The target is a metal-dependent hydrolase of the endonuclease/exonuclease/phosphatase family from Chitinophaga.

Target sequence: MIKPFISLLLLCAGAYTASAGNRDTLRIMTYNIHHCNPPTKSKSGEIEVEAIARVINAQKPDLVALQEVDVRTGRAGGVDQAAMLASQTGMQVYFAKAIDHDGGDYGVAILSRLPLSDMQTIHLPETANPGSEDRVIAIAKVTLRGGKNIIFASTHLDVSNAAVRDEQATEINKIAAGNKLPFILAGDLNCKPESASYQILLQRFTPSCTDCAFTIPVNHPNRVIDHILWTNAKRFRAATSKVINEPYPSDHLPVVAEVLIR

Starting minibinder sequence: MAEEYRRKLREILRENPHLAEIFPVDVAAMDDDDVRSLFNFLAEALAEGDAGDEEFMEYMRDRFIDRILEHARQRAQ

The predicted pose of the binder on its target:
Amino acid sequence: MIKPFISLLLLCAGAYTASAGNRDTLRIMTYNIHHCNPPTKSKSGEIEVEAIARVINAQKPDLVALQEVDVRTGRAGGVDQAAMLASQTGMQVYFAKAIDHDGGDYGVAILSRLPLSDMQTIHLPETANPGSEDRVIAIAKVTLRGGKNIIFASTHLDVSNAAVRDEQATEINKIAAGNKLPFILAGDLNCKPESASYQILLQRFTPSCTDCAFTIPVNHPNRVIDHILWTNAKRFRAATSKVINEPYPSDHLPVVAEVLIR
Amino acid sequence: MAEEYRRKLREILRENPHLAEIFPVDVAAMDDDDVRSLFNFLAEALAEGDAGDEEFMEYMRDRFIDRILEHARQRAQ
Repeated sequence: MIKPFISLLLLCAGAYTASAGNRDTLRIMTYNIHHCNPPTKSKSGEIEVEAIARVINAQKPDLVALQEVDVRTGRAGGVDQAAMLASQTGMQVYFAKAIDHDGGDYGVAILSRLPLSDMQTIHLPETANPGSEDRVIAIAKVTLRGGKNIIFASTHLDVSNAAVRDEQATEINKIAAGNKLPFILAGDLNCKPESASYQILLQRFTPSCTDCAFTIPVNHPNRVIDHILWTNAKRFRAATSKVINEPYPSDHLPVVAEVLIR
Repeated sequence: MAEEYRRKLREILRENPHLAEIFPVDVAAMDDDDVRSLFNFLAEALAEGDAGDEEFMEYMRDRFIDRILEHARQRAQ
């Protein structure tokens, strides 16, 4: 007595994503990495570059704006974190030094899977409070897959003085106005959307989101101070904008935006 | 004008015991730049209504304390 077997063939349709670098889409990340010191390791001062790299690699960004990057500081054990992150993500890097710190350099950086050129470090003003920590904006020209060029920038604005942040936002608008290319700004702007500094940026920039998810504190986020914005709103439109729930590697959550380019 | 900022920082902490608990600093021992930065932050937080958000203020305390300790260590060298 033979029972017929009905073989249910489960077709495992592998989701084949044709391209992470889609010609019409750009994936942008901003991440204040707190010199790769996880908040649960604050007392020990332990450095975990690979924890940051894993978050970046999981998101597969084309461009990353990094803030709080240590290059050969004593607290980072003499490690060049910009170079290590470039190696562990397979991306090009431009490090922009803001200050000397603990025997090394401290600043911001750009990581890119796309060709970089014309890299610059521009010092931001602090006239309203000369005692503020020196801040920079890292700027690079990025060549997109179709051969078009954009400007990508990473910055970290003043933490302690609103008048200094307003001055820095004004200078960033001036820098963007002096450039004919579309300009993408990303970073820890140390300001909420309702702040004067953010409203100054909106005179030229369009934000990636209008009801942005929160980036700090990492365990119970209740405000957003990490932002992605761009000029030339007719050419760029956000397809998605997310905060990534990775509370371990840094005391900021990263922001990822997918941008449609027209 | 470091003494002016130390006086202002002491005054804010005295007038706001809640902030003094969150930021248990020795104002006399802090370097001048740390005094100015902490004063400016606390003054802005009070003006913007953030000073009552304890979790946010504790997050900011942790960042300021790390810098204060680092600067004190550098001065001791």

Every structure and binding outcome described here comes from a model, and none has been measured.

The first candidate combines S37H and D66P, and with these the binder is predicted to hold the target less firmly. Binder S37, in helix 3, only grazes target S160, and D66, in helix 4, has no consistent partner. The variant cannot be placed reliably on the target. I suspect the proline, which lacks the amide hydrogen a helix needs, but the two effects cannot be separated. We keep the starting design.

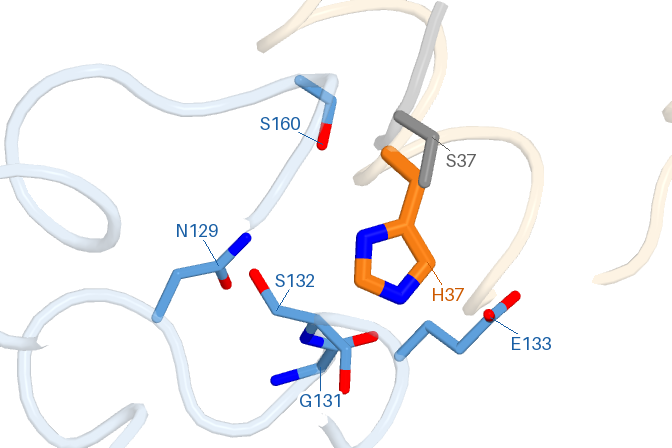
S37H overlaid on the earlier pose near target N129, G131 and S160, with the old side chain gray, the new one orange and target residues blue. The close-ups each come from a single predicted structure, whose polar contacts are dashed; the description keeps to bonds found in a majority of the models.

According to the prediction, the R63M variant binds worse than the running best. Binder R63 reaches from helix 4 to form salt bridges with target E68 and D251. Methionine offers much of the length but none of the charge, so it presumably leaves those carboxylates without a partner, although the modelled complex is too uncertain to show this. The arginine stays.

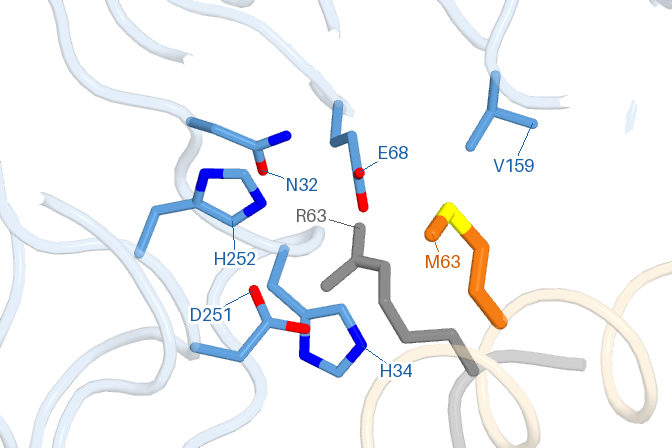
R63M beside target H34, E68 and D251.

Set against the running best, E44W gives weaker predicted binding. Binder E44, on helix 3, pairs with target R165. Tryptophan cannot make that salt bridge, and its bulk may also be hard to accommodate. No dependable binding arrangement emerges to tell us which matters more, and we keep the glutamate.

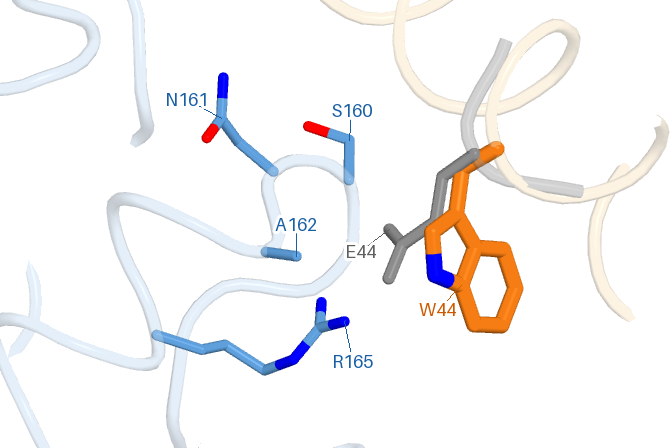
E44W beside target S160, N161, A162 and R165.

Relative to the running best, F56L leaves the computed association about the same. Binder F56, in helix 4, rests against target I216 and R223, whereas leucine retains only the contact with R223. A smaller hydrophobic side chain apparently does about as well as phenylalanine, but with nothing gained, it is not carried forward.

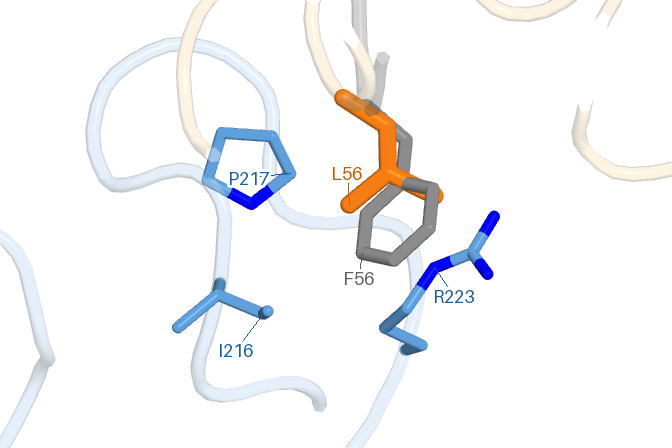
F56L with target I216, P217 and R223.

With F56Y, the binder is predicted to hold the target far more firmly. Tyrosine lies against target I216 and R223, just as phenylalanine does. Next door, binder E55 gains hydrogen bonds to the side chain and backbone of target N219 and gives up its packing against H220. The added hydroxyl may subtly change how this end of the helix sits, though the contacts of residue 56 itself do not explain so large a gain. This candidate becomes the running best.

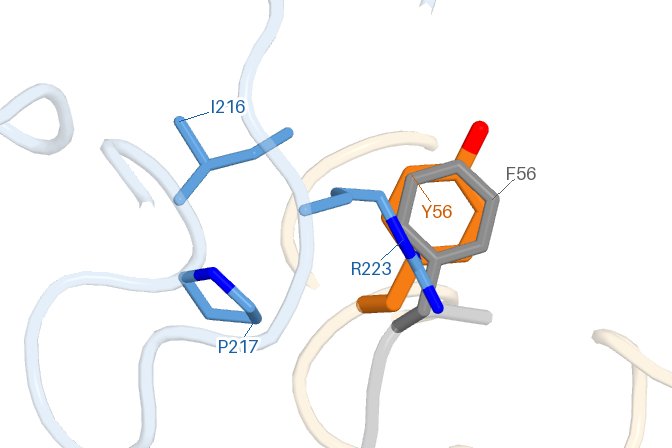
F56Y with target I216, P217 and R223.

The model has the Y56A variant binding far worse than the running best. Alanine removes the ring that lies against target I216 and R223, and the binder no longer finds a well-defined position. Since alanine is very comfortable in a helix, lost packing is a likelier cause than a damaged fold. Y56 stays.

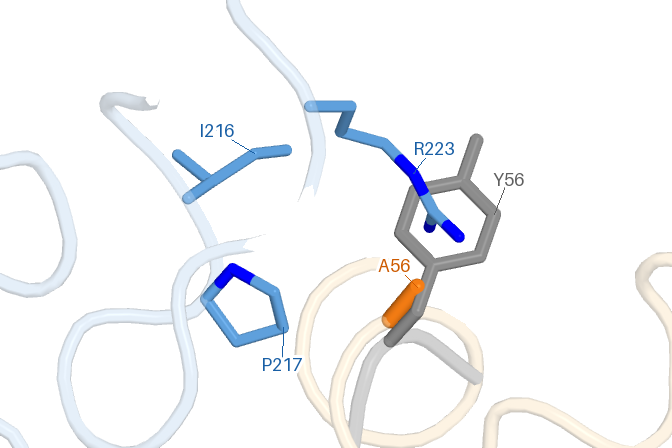
Y56A overlaid on the earlier pose, with target I216, P217 and R223.

S37N, compared with the running best, gives much stronger predicted binding. The binder's serine only brushes target N129 and S160, while asparagine hydrogen-bonds to N129 and to the backbone of G131. Its amide reaches farther and can both donate and accept, which probably lets it fasten helix 3 to this polar loop. Helix 4 adjusts too: binder R67 now lies against target H101, though also near the like-charged R75, and binder R63 loses a hydrogen bond to target H252. We carry N37 forward with Y56.

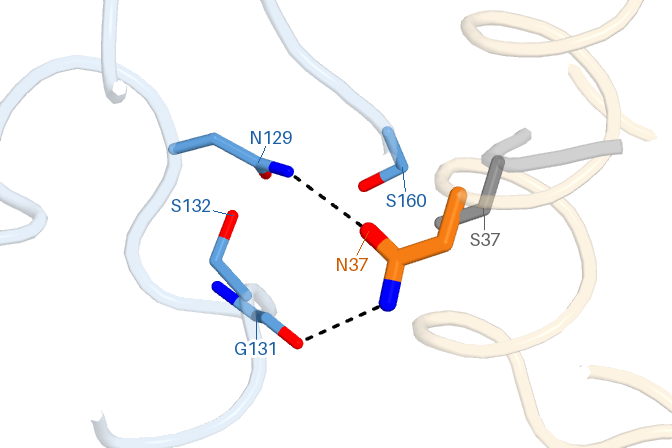
S37N beside target N129, G131, S132 and S160.

Relative to the running best, E55Q weakens the modelled association. Binder E55 packs against target P217 and N219 and hydrogen-bonds to N219, backbone included, and to H220. Glutamine merely leans on H220. The two side chains are nearly the same size, so I infer that this loop prefers a charged carboxylate that accepts hydrogen bonds on either oxygen. We retain E55.

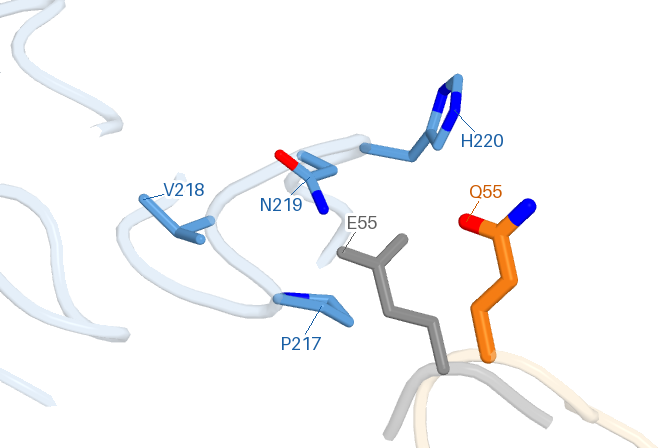
E55Q beside target P217, V218, N219 and H220.

With Y56Q and Y59R together, the binder is expected to hold the target far less firmly. Binder Q56 touches and hydrogen-bonds to target R223 but loses I216. Binder R59 forms a salt bridge with target D251, giving up the tyrosine's contacts with I216 and H252. Nearby, binder D53 loses its hydrogen bond to target N222, and binder E55 loses part of its hold on the same loop. The new polar contacts, including one between binder E48 and target K192, seem not to compensate, but neither substitution can be blamed alone. Both are dropped.

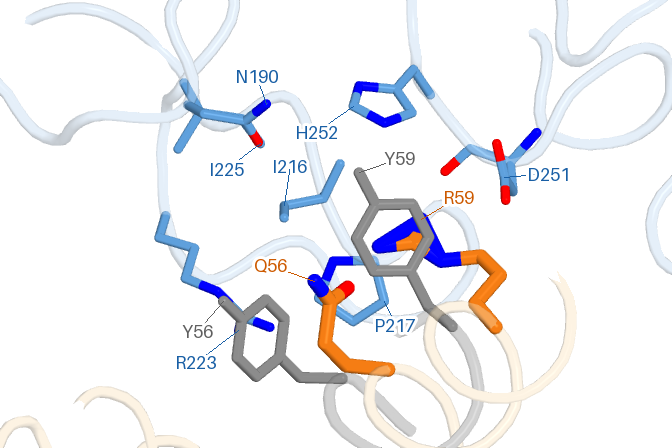
Y56Q and Y59R among target I216, R223, D251 and H252.

According to the prediction, the candidate carrying Y59A and E70Y binds better than the running best. Binder A59 still touches target D251 but no longer reaches I216 or H252. Farther along helix 4, Y70 lies against target H101 and D102, giving up a hydrogen bond to the D102 backbone while removing a negative charge from beside that aspartate. Binder Y56 also gains contact with target P217, and binder F64 takes over from M60 against target V159. Either repacking or relief of repulsion could account for the gain on this evidence. Both substitutions enter the running best.

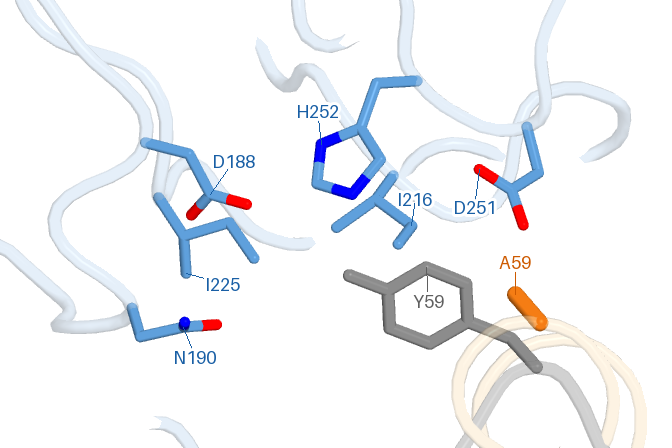
Y59A near target I216, D251 and H252.

With D33E, the modelled binder holds the target about as firmly as before. Either acid at this helix 3 position rests against target G131. The extra methylene keeps the charge and finds no new partner, which fits the unchanged outcome. We stay with D33.

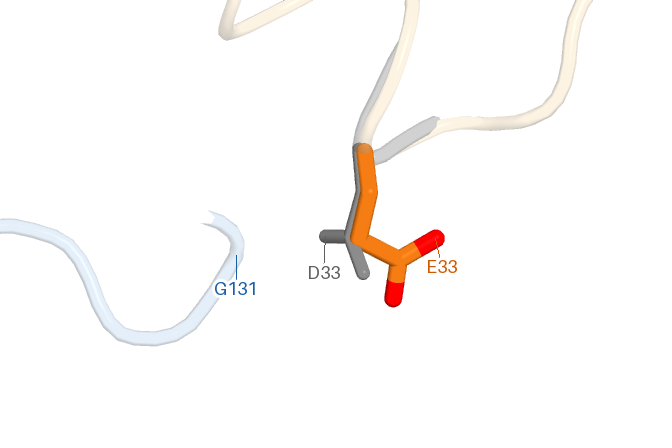
D33E beside target G131.

The Y70E variant is predicted to bind much as the running best does. The restored glutamate touches target H101 and recovers its hydrogen bond to the D102 backbone, along with the unfavorable closeness of the two acids. This reversion leaves Y59A without its companion, so it suggests that the alanine supplies most of the pair's gain, perhaps by letting helix 4 settle differently. The running best keeps Y70.

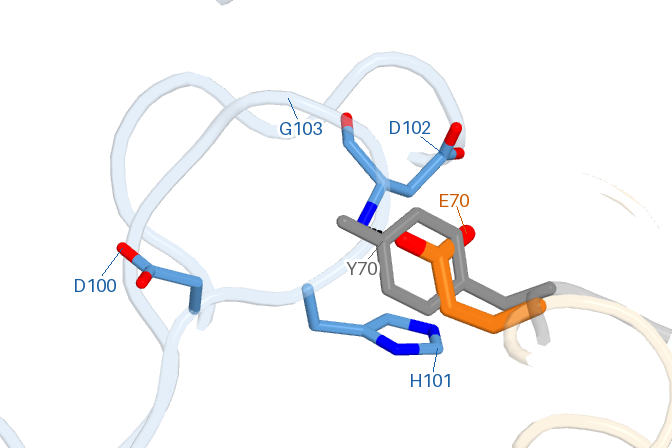
Y70E beside target D100, H101, D102 and G103.

Against the running best, E55Q with R63L gives far weaker predicted binding. Binder Q55 touches target P217 but loses the hydrogen bonds to N219 and H220. Binder L63 rests on target V159, abandoning H34 and the salt bridges with E68 and D251. Binder A59 also leaves target D251, and binder R73 parts from target D102. Each position has already fared worse on losing its charge alone, so both probably contribute. Neither substitution is kept.

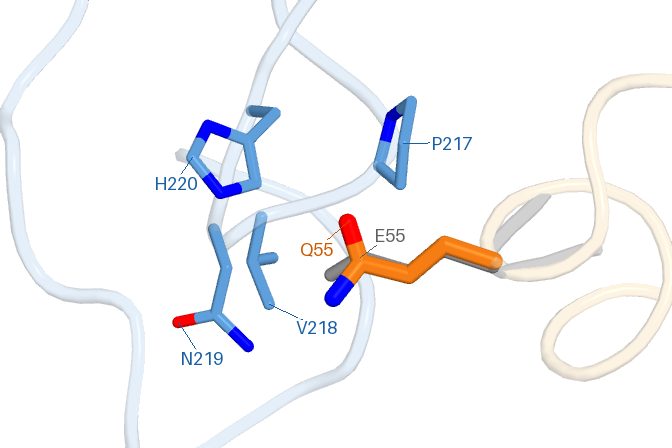
E55Q with the target loop from P217 to H220.

Relative to the running best, F64V and Y70K together greatly weaken the computed association. Binder F64 covers target V159 and S160, whereas valine reaches only V159 and is also less suited to a helix. One might expect K70 to pair with target D102, but it hardly makes contact, and the packing against H101 is gone. Binder D66 and R73 lose their salt bridges to target R75 and D102, respectively, although binder E48 gains one with target K192. I cannot apportion the loss between the substitutions, and we discard both.

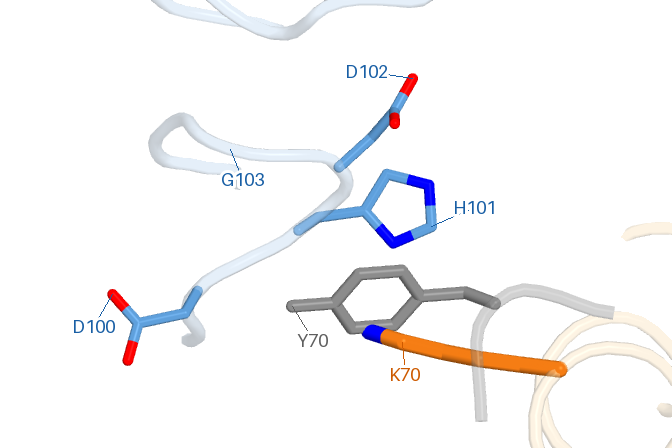
Y70K beside target D100, H101, D102 and G103.

With D62K and R67P, the binder is predicted to grip the target far less firmly. Binder D62 hydrogen-bonds to target H34, while binder R67 lies against target H101 and Y106 and forms a salt bridge with E133. The variant's placement is too uncertain to read new contacts from it. Reversing one charge could be costly, as could replacing a well-connected arginine with a proline in the middle of helix 4. The running best stands.

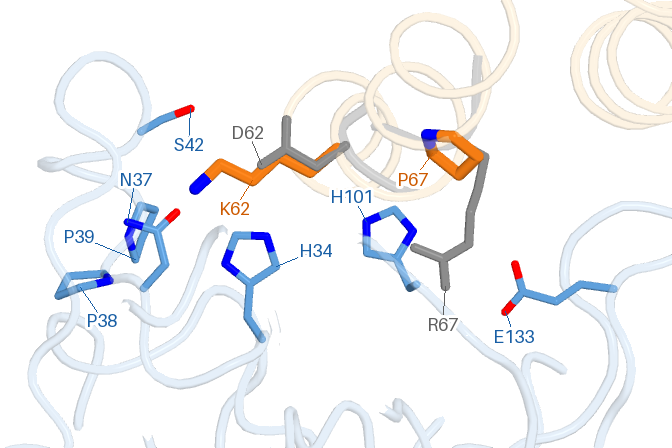
D62K and R67P overlaid on the earlier pose, near target H34, H101 and E133.

In the prediction, the Y56D variant binds far worse than the running best. Binder Y56 spans target I216, P217 and R223; aspartate keeps P217 and forms a salt bridge with R223, but loses I216. Meanwhile binder D53 loses its own bridge to target R223, so one ion pair simply replaces another, and binder E55 loses its bond to the backbone of target H220. A short, charged group seems a poor exchange for the ring's broad packing, and we keep the tyrosine.

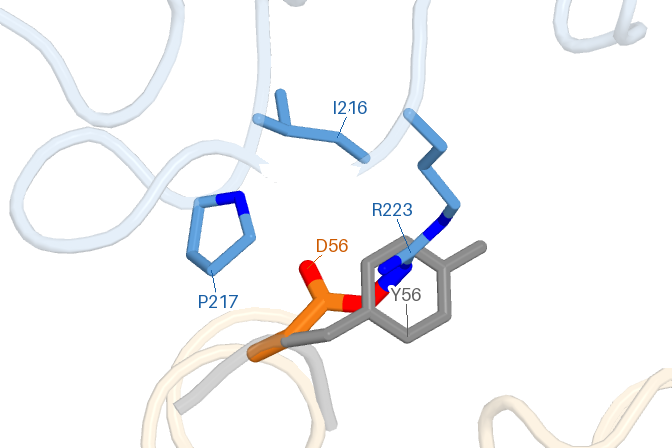
Y56D with target I216, P217 and R223.

The best design overall therefore carries S37N, F56Y, Y59A and E70Y. It is predicted to bind far better than the start, and its interface is modelled with confidence.

Final sequence: MAEEYRRKLREILRENPHLAEIFPVDVAAMDDDDVRNLFNFLAEALAEGDAGDEEYMEAMRDRFIDRILYHARQRAQ

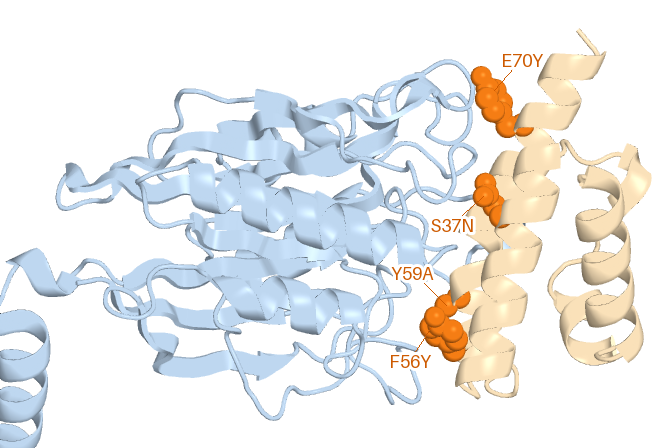
The whole final complex, with the target pale blue, the binder pale orange and the side chains changed by S37N, F56Y, Y59A and E70Y as orange spheres.

The predictions favor a binder that meets this target with helices 3 and 4, combining well-placed packing with matched polar groups. The clearest preferences are tyrosine at binder position 56, against target I216, P217 and R223, and asparagine at 37, hydrogen-bonding to target N129 and G131. They also favor keeping glutamate at 55 for target N219 and H220, arginine at 63 for target E68 and D251, and glutamate at 44 for target R165. At binder position 59, a small alanine appears preferable to tyrosine, despite touching less of the target. Binder D62, F64 and R67 look worth preserving, though the evidence comes only from paired substitutions.

There is more freedom at binder position 33, which accepts either acid, and at 70, where glutamate and tyrosine fare alike. The predictions argue against neutralizing the charges at 44, 55 and 63, against replacing Y56 with a tiny or acidic residue, and probably against proline within helix 4. They also caution against giving up packing for a new salt bridge, since the candidates that make that trade at 56 or 59 are expected to bind much more weakly.